Side-chain changes in a nanobody designed against ribosomal protein bS20

The target is small ribosomal subunit protein bS20 from the PVC group, possibly a single domain of it: MPNIKSAKKRLLTSEKSRQGNKSVKSRITTTRRKFISAVAGDDKTAADAAFGTFCSALDKGVKRGAIKKNNANRRKSRAAARLSSGFAA

The starting binder is a nanobody, numbered sequentially rather than by an antibody scheme: EVQLQASGGGLVQPGGSLRLSCAASGIDSSLYSMSWYRQAPGKQREVVATISTRGFPLYQDSVEGRFTISRDMAKNTVYLQMNSLKPEDTAVYFCNARSISPTRESYWGQGTQVTVSS

Predicted structure:
Amino acid sequence: MPNIKSAKKRLLTSEKSRQGNKSVKSRITTTRRKFISAVAGDDKTAADAAFGTFCSALDKGVKRGAIKKNNANRRKSRAAARLSSGFAA
Amino acid sequence: EVQLQASGGGLVQPGGSLRLSCAASGIDSSLYSMSWYRQAPGKQREVVATISTRGFPLYQDSVEGRFTISRDMAKNTVYLQMNSLKPEDTAVYFCNARSISPTRESYWGQGTQVTVSS
């Protein structure tokens, strides 16, 4: 197996960390769009799955410092309320 | 025959307002999840706002706080009030009605053009 130089690995890891924070914010946006689309399509199974993915993306955003915890909690609460409202019956 | 008639589009300056209407016939829109989608040239159609049969709204991030979806049950009509319009809101807007039944049947209105330009 080829050897990995420690200094080169640290430099590449630093670049990945910067791009990882931008990727986390983009993932929050993408997962929210999928959730809203599933809700608009009245697809309970897809909406439940997309809710889980959206909440996970929010949690990661809080852990990375990309969004505040109160912001994430508010967005989760609104999404959960929409699920309760839109598929009852 | 089910019809959704979308109207209210037009040309408006940035910061202006428009109110889109989606008049339903052939269905009772209160039994449907109602949504507004938009499609800019060369872009995919995206959901802008949706309102549940119980009246709970949900919005895309880019329009939250500026757009309001609502229903008028007496007129069998759904509205999209669009305030603080921006050039990126320029698109053809479509309304959609989706049944909450297991078949999940849906209906689409004709588009109405919204153009935000100086």

The site spans two helical stretches of the target, around Arg32 to Ala40 and Ala81 to Ser85, and the loop at Gly41 to Asp43. The binder's CDR2 and nearby framework cover the helices, while CDR3 reaches the loop. All structures and outcomes here are model predictions, so experiments might show otherwise.

Trial 1. From what the model says, Ser33Tyr with Ser52Glu likely diminishes binding greatly. Binder Ser33 only grazes target Val39, Ala40 and Arg82, while binder Ser52 rests against target Arg82 and hydrogen-bonds to Ser85. The variant has no reliable predicted placement. Larger side chains may crowd the interface, but neither change can be blamed alone, and the starting design stays.

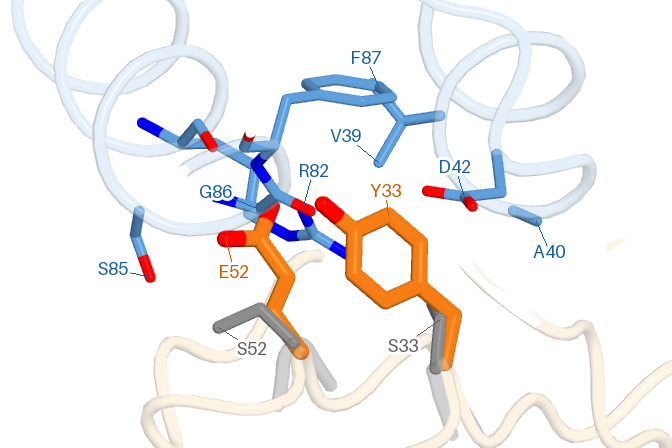
Ser33Tyr and Ser52Glu are laid onto the earlier pose near target Ala40, Arg82 and Ser85, with old side chains gray, new ones orange and target residues blue. Throughout, dashed lines are the polar contacts of just the one model drawn; the description keeps to bonds found in a majority of the models.

Trial 2. Thr50Phe, compared with the best design so far, produces much tighter predicted binding. The CDR2 threonine touches target Ala40 and hydrogen-bonds to Arg82. Phenylalanine gives up that bond but covers both Val39 and Ala40, a nonpolar patch that plausibly suits a broad ring. Target Arg82 also switches its backbone hydrogen bond from binder Phe56 to Pro57. The change is carried forward.

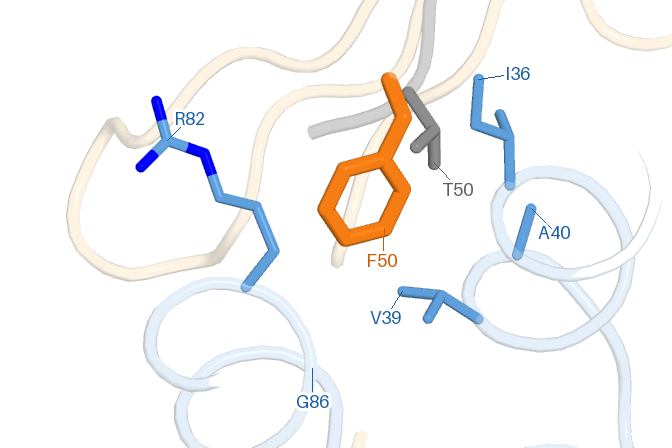
Thr50Phe is shown with target Ile36, Val39, Ala40 and Arg82.

Trial 3. For Arg104Asn, the prediction is sharply reduced binding. The CDR3 arginine hydrogen-bonds to the target backbone at Val39, Gly41 and Gly86 and lies against Asp42 and Phe87. Asparagine reaches only Asp42, apparently too short to bridge the two parts of the site. Binder Arg98 picks up the bonds to target Val39 and Gly86, without making up the loss.

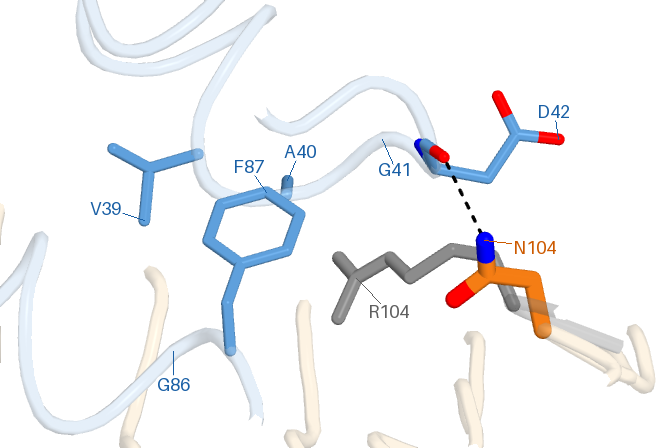
Arg104Asn is shown with target Val39, Gly41, Asp42, Gly86 and Phe87.

Trial 4. According to the model, Ser35Asn likely weakens binding a great deal. Binder Ser35 makes only glancing contact with target Ala40, and the variant cannot be placed with confidence. There may be too little room for an amide, though the contacts do not establish this.

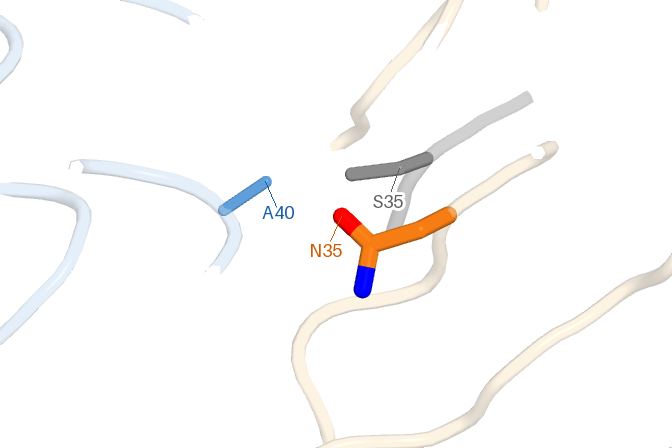
Ser35Asn is shown beside target Ala40.

Trial 5. Ser35Thr with Leu58Val, set against the best design so far, gives much looser computed binding. Binder Leu58 sits against target Phe35, Ile36 and Arg82, whereas binder Ser35 hardly meets the target. Both replacements branch close to the backbone and may fit poorly, but no dependable complex emerges, and this trial cannot separate their effects.

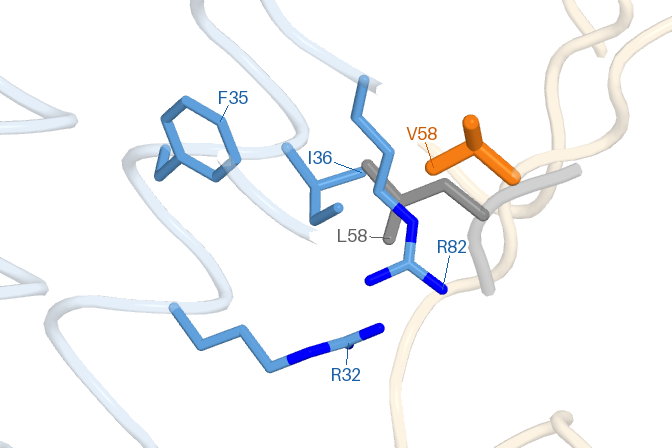
Leu58Val is shown with target Phe35, Ile36 and Arg82.

Trial 6. The predicted result for Arg98Val is greatly reduced binding. This CDR3 arginine hydrogen-bonds to the target backbone at Ala40 and Gly41 and lies along Gly41 and Asp42. Valine keeps only the Asp42 contact, and binder Ile100 loses target Gly86 and Phe87. The backbone carbonyls at the helix end probably call for a long hydrogen-bond donor, which valine cannot supply.

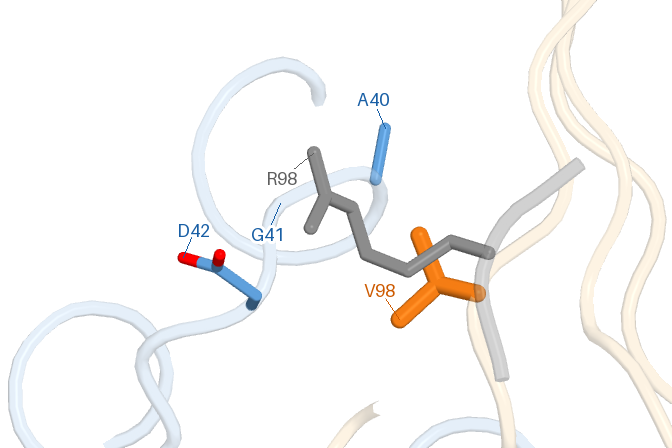
Arg98Val is shown with target Ala40, Gly41 and Asp42.

Trial 7. The model indicates that Phe50Ile with Tyr59Trp likely diminishes binding severely. Isoleucine still touches target Val39 and Ala40 and adds Ile36, and tryptophan keeps tyrosine's backbone hydrogen bond to target Arg32. Elsewhere, binder Ser52 and Ile100 lose their hydrogen bonds to target Ser85 and Ala88, respectively. The binder may sit differently, though neither change is isolated as the cause.

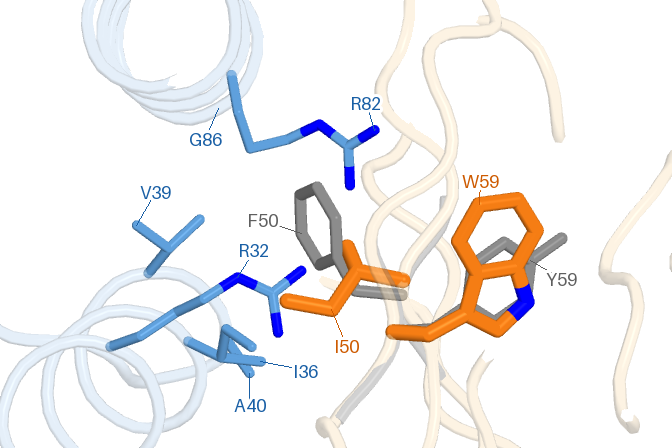
Phe50Ile and Tyr59Trp are shown with target Arg32, Ile36, Val39 and Ala40.

Trial 8. Leu31Ser with Arg98Gln, relative to the best design so far, yields far looser modelled binding. Binder Leu31 has no consistent target contact, while Arg98 bonds to the target backbone at Ala40 and Gly41. Losing arginine's reach and charge is the more obvious suspect, but the variant's placement is uncertain and Leu31Ser may contribute.

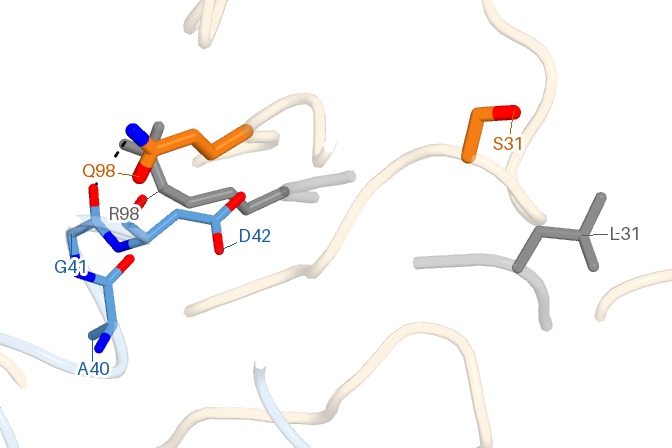
Leu31Ser and Arg98Gln are shown with target Ala40, Gly41 and Asp42.

Trial 9. With Leu58Val alone, the prediction is much reduced binding. Valine retains target Ile36 and Arg82 but no longer reaches target Phe35, and the backbone of binder Pro57 loses its bond to target Arg82. New framework contacts do not compensate. Leucine's extra length seems to fill the space between the target helices.

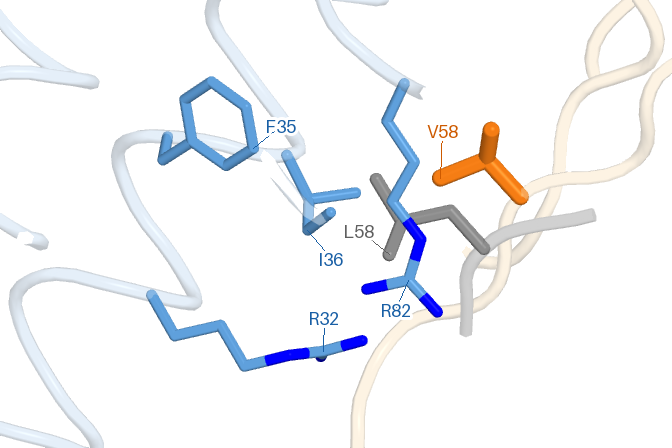
Leu58Val is shown among target Arg32, Phe35, Ile36 and Arg82.

Trial 10. From what the model says, Arg104Lys likely diminishes binding greatly. Lysine preserves the positive charge, yet the variant finds no convincing placement. In this design, binder Arg104 bonds to the target backbone at Val39, Gly41 and Gly86, an arrangement that its flat guanidinium group probably supports better than a single amine can.

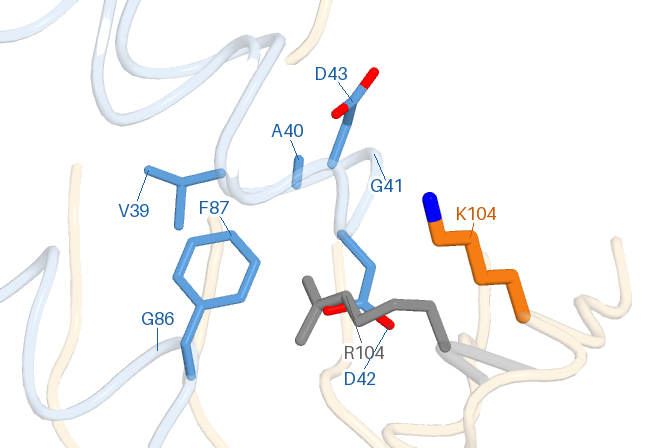
Arg104Lys is shown with target Val39, Gly41, Asp42 and Gly86.

Trial 11. Phe56Met, compared with the best design so far, produces tighter predicted binding. Both side chains lie against target Ala81 and Arg82, while binder Ile100 shifts from target Gly86 and Phe87 toward Ala89. Flexible methionine may follow the helix surface better than a rigid ring, although the contacts alone do not explain the gain. The change is kept alongside Thr50Phe.

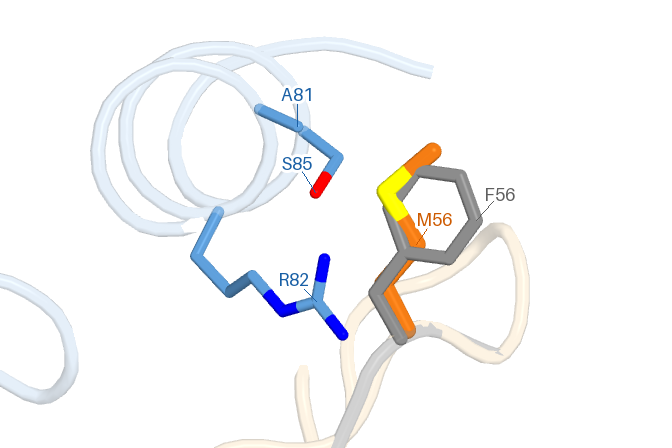
Phe56Met is shown with target Ala81, Arg82 and Ser85.

Trial 12. For Arg98Tyr, the computed outcome is a steep reduction in binding. Arginine here bonds to the backbone of target Ala40 and contacts Gly41 and Asp42. The variant gives no trustworthy complex. A stiff, neutral ring presumably cannot replace a flexible, positively charged donor beside this acidic loop.

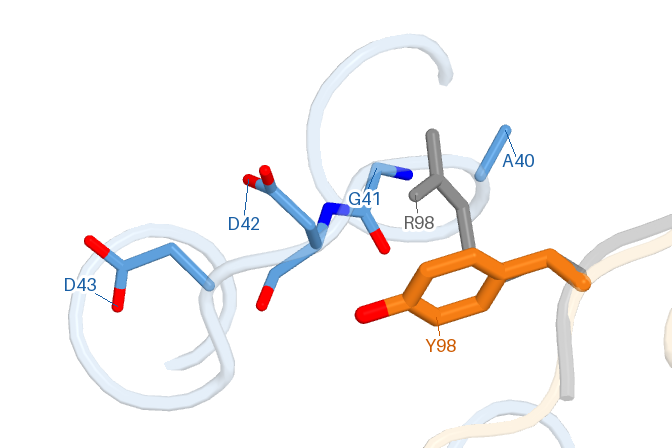
Arg98Tyr is laid onto the earlier pose near target Ala40, Gly41, Asp42 and Asp43.

Trial 13. According to the model, Met56Tyr likely diminishes binding. Tyrosine meets the same target residues, Ala81 and Arg82, while binder Ile100 leaves target Ala89 and returns to Gly86. Methionine thus outperforms both aromatic residues tried here, which suggests that shape or flexibility matters even when the partners are unchanged.

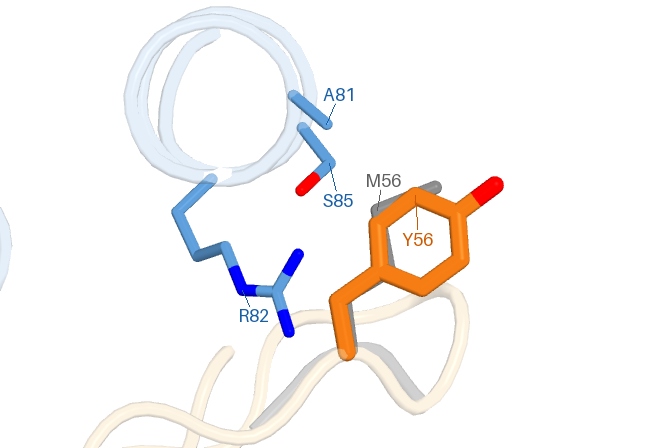
Met56Tyr is shown with target Ala81, Arg82 and Ser85.

Trial 14. Phe50Leu, set against the best design so far, gives much looser expected binding. Leucine keeps target Val39 and Ala40 and adds Arg82. However, binder Leu58 loses target Phe35, and binder Pro57 loses its backbone bond to target Arg82. Nonpolar character alone seems insufficient, and the ring may also help seat the rest of CDR2.

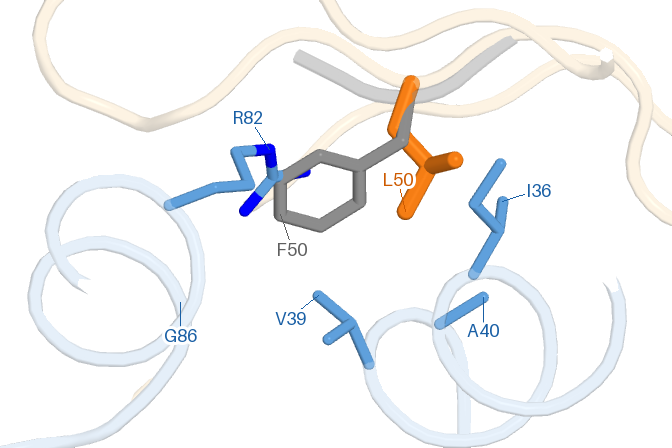
Phe50Leu is shown with target Ile36, Val39, Ala40 and Arg82.

Trial 15. The prediction for Ser52Ala is reduced binding. Alanine still touches target Ser85 but lacks the hydroxyl with which serine hydrogen-bonds to it, and binder Arg54 loses contact with the same residue. That small polar link probably helps hold this edge of CDR2 against the helix.

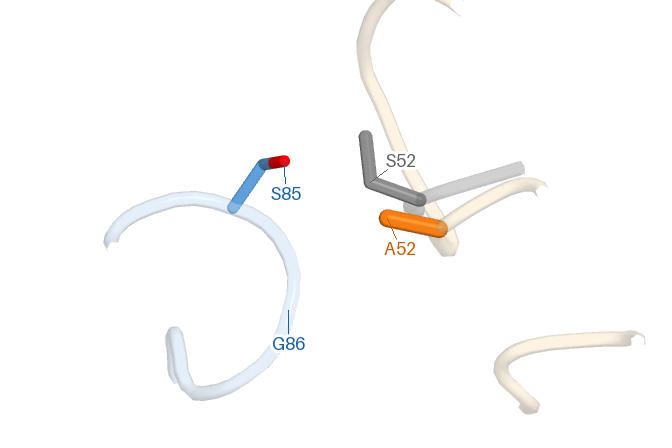
Ser52Ala is shown with target Ser85 and Gly86.

Trial 16. The model indicates that Tyr32Phe with Ser33Ala likely enhances binding. Each change removes a hydroxyl from CDR1. Before and after, binder position 32 has no stable target contact and position 33 only brushes target Gly86, so the effect may be indirect. Binder Arg98 trades its bond to the target backbone at Ala40 for bonds at Val39 and Gly86, while binder Arg104 releases target Val39 and Gly41. Both changes are carried forward, with neither credited separately.

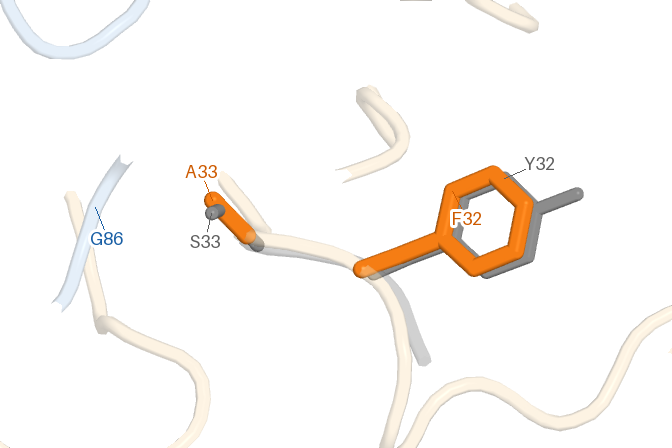
Tyr32Phe and Ser33Ala are shown with target Gly86.

Trial 17. Arg98Val, compared with the updated best design so far, produces far looser predicted binding. Arginine now bonds to the target backbone at Val39, Gly41 and Gly86 and also rests against Asp42 and Phe87. With valine, the binder has no reliable placement, consistent with the loss of a bridge between the two parts of the site.

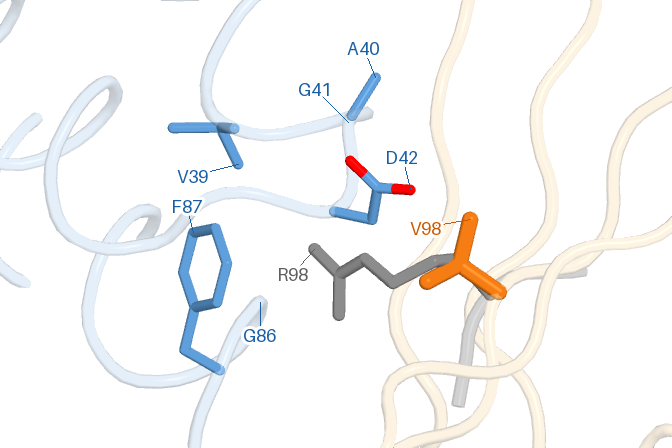
Arg98Val is shown with target Val39, Gly41, Asp42, Gly86 and Phe87.

Trial 18. For Ser52Ala with Leu58Val, the computed outcome is reduced binding. The losses seen separately recur, as alanine forfeits the hydrogen bond to target Ser85 and valine falls short of target Phe35. Binder Met56 also comes away from target Ala81 and Arg82, suggesting that trimming both side chains loosens CDR2 more widely.

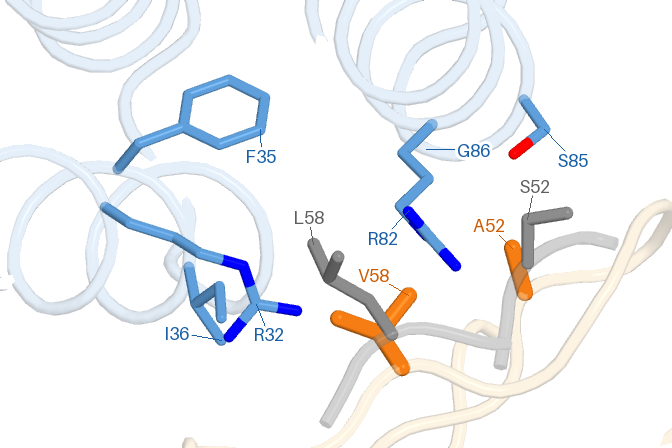
Ser52Ala and Leu58Val are shown with target Phe35, Ile36, Arg82 and Ser85.

Trial 19. From what the model says, Arg104Lys now likely has little or no effect on binding. Arginine here touches target Asp42 and Phe87 without bonding to the backbone, and lysine keeps the Asp42 contact. The contrast with trial 10 plausibly arises because binder Arg98 has taken over those bonds. The change is not adopted.

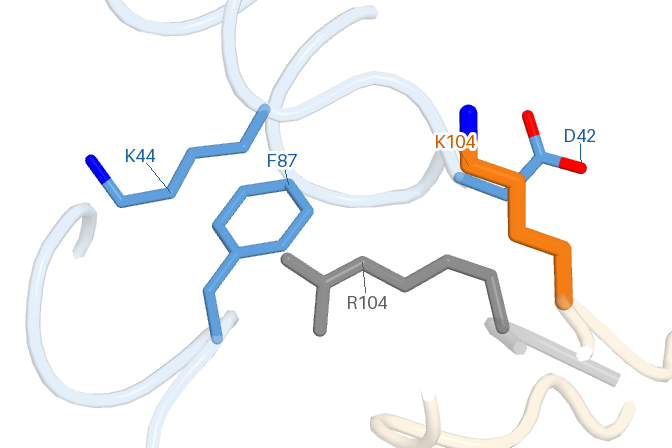
Arg104Lys is shown with target Asp42, Lys44 and Phe87.

The best design overall carries Tyr32Phe, Ser33Ala, Thr50Phe and Phe56Met. Its interface is modelled with confidence, and it is predicted to bind far better than the starting design.

Its sequence is: EVQLQASGGGLVQPGGSLRLSCAASGIDSSLFAMSWYRQAPGKQREVVAFISTRGMPLYQDSVEGRFTISRDMAKNTVYLQMNSLKPEDTAVYFCNARSISPTRESYWGQGTQVTVSS

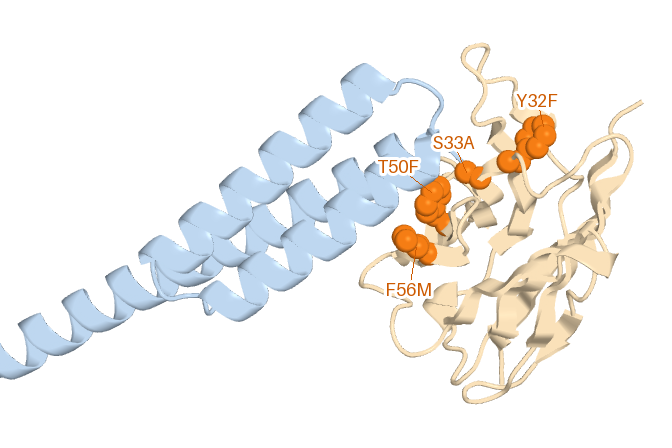
The whole final complex shows the target in pale blue, the binder in pale orange and the side chains that differ from the start as orange spheres.

Against the target helices, the predictions favor closely fitted side chains in the binder's CDR2. These are an aromatic Phe50 over target Val39 and Ala40, a Leu58 long enough to reach target Phe35, a flexible Met56 against target Ala81 and Arg82, and a Ser52 hydroxyl for target Ser85. Binder Asp61 and Glu64 form salt bridges with target Arg32, although no trial tests them.

At the helix ends, the predictions favor a CDR3 arginine that links the target backbone at Val39, Gly41 and Gly86. Binder Arg98 fills this role in the final design, and every variant replacing it fares far worse. Lysine is tolerated at binder position 104 only in the design where Arg98 already makes these bonds. In CDR1, the predictions favor Phe32 and Ala33 as a pair, with Ser35 retained. They argue against leucine at binder position 50, aromatic rings at 56, shortening Leu58, removing the Ser52 hydroxyl and enlarging Ser35.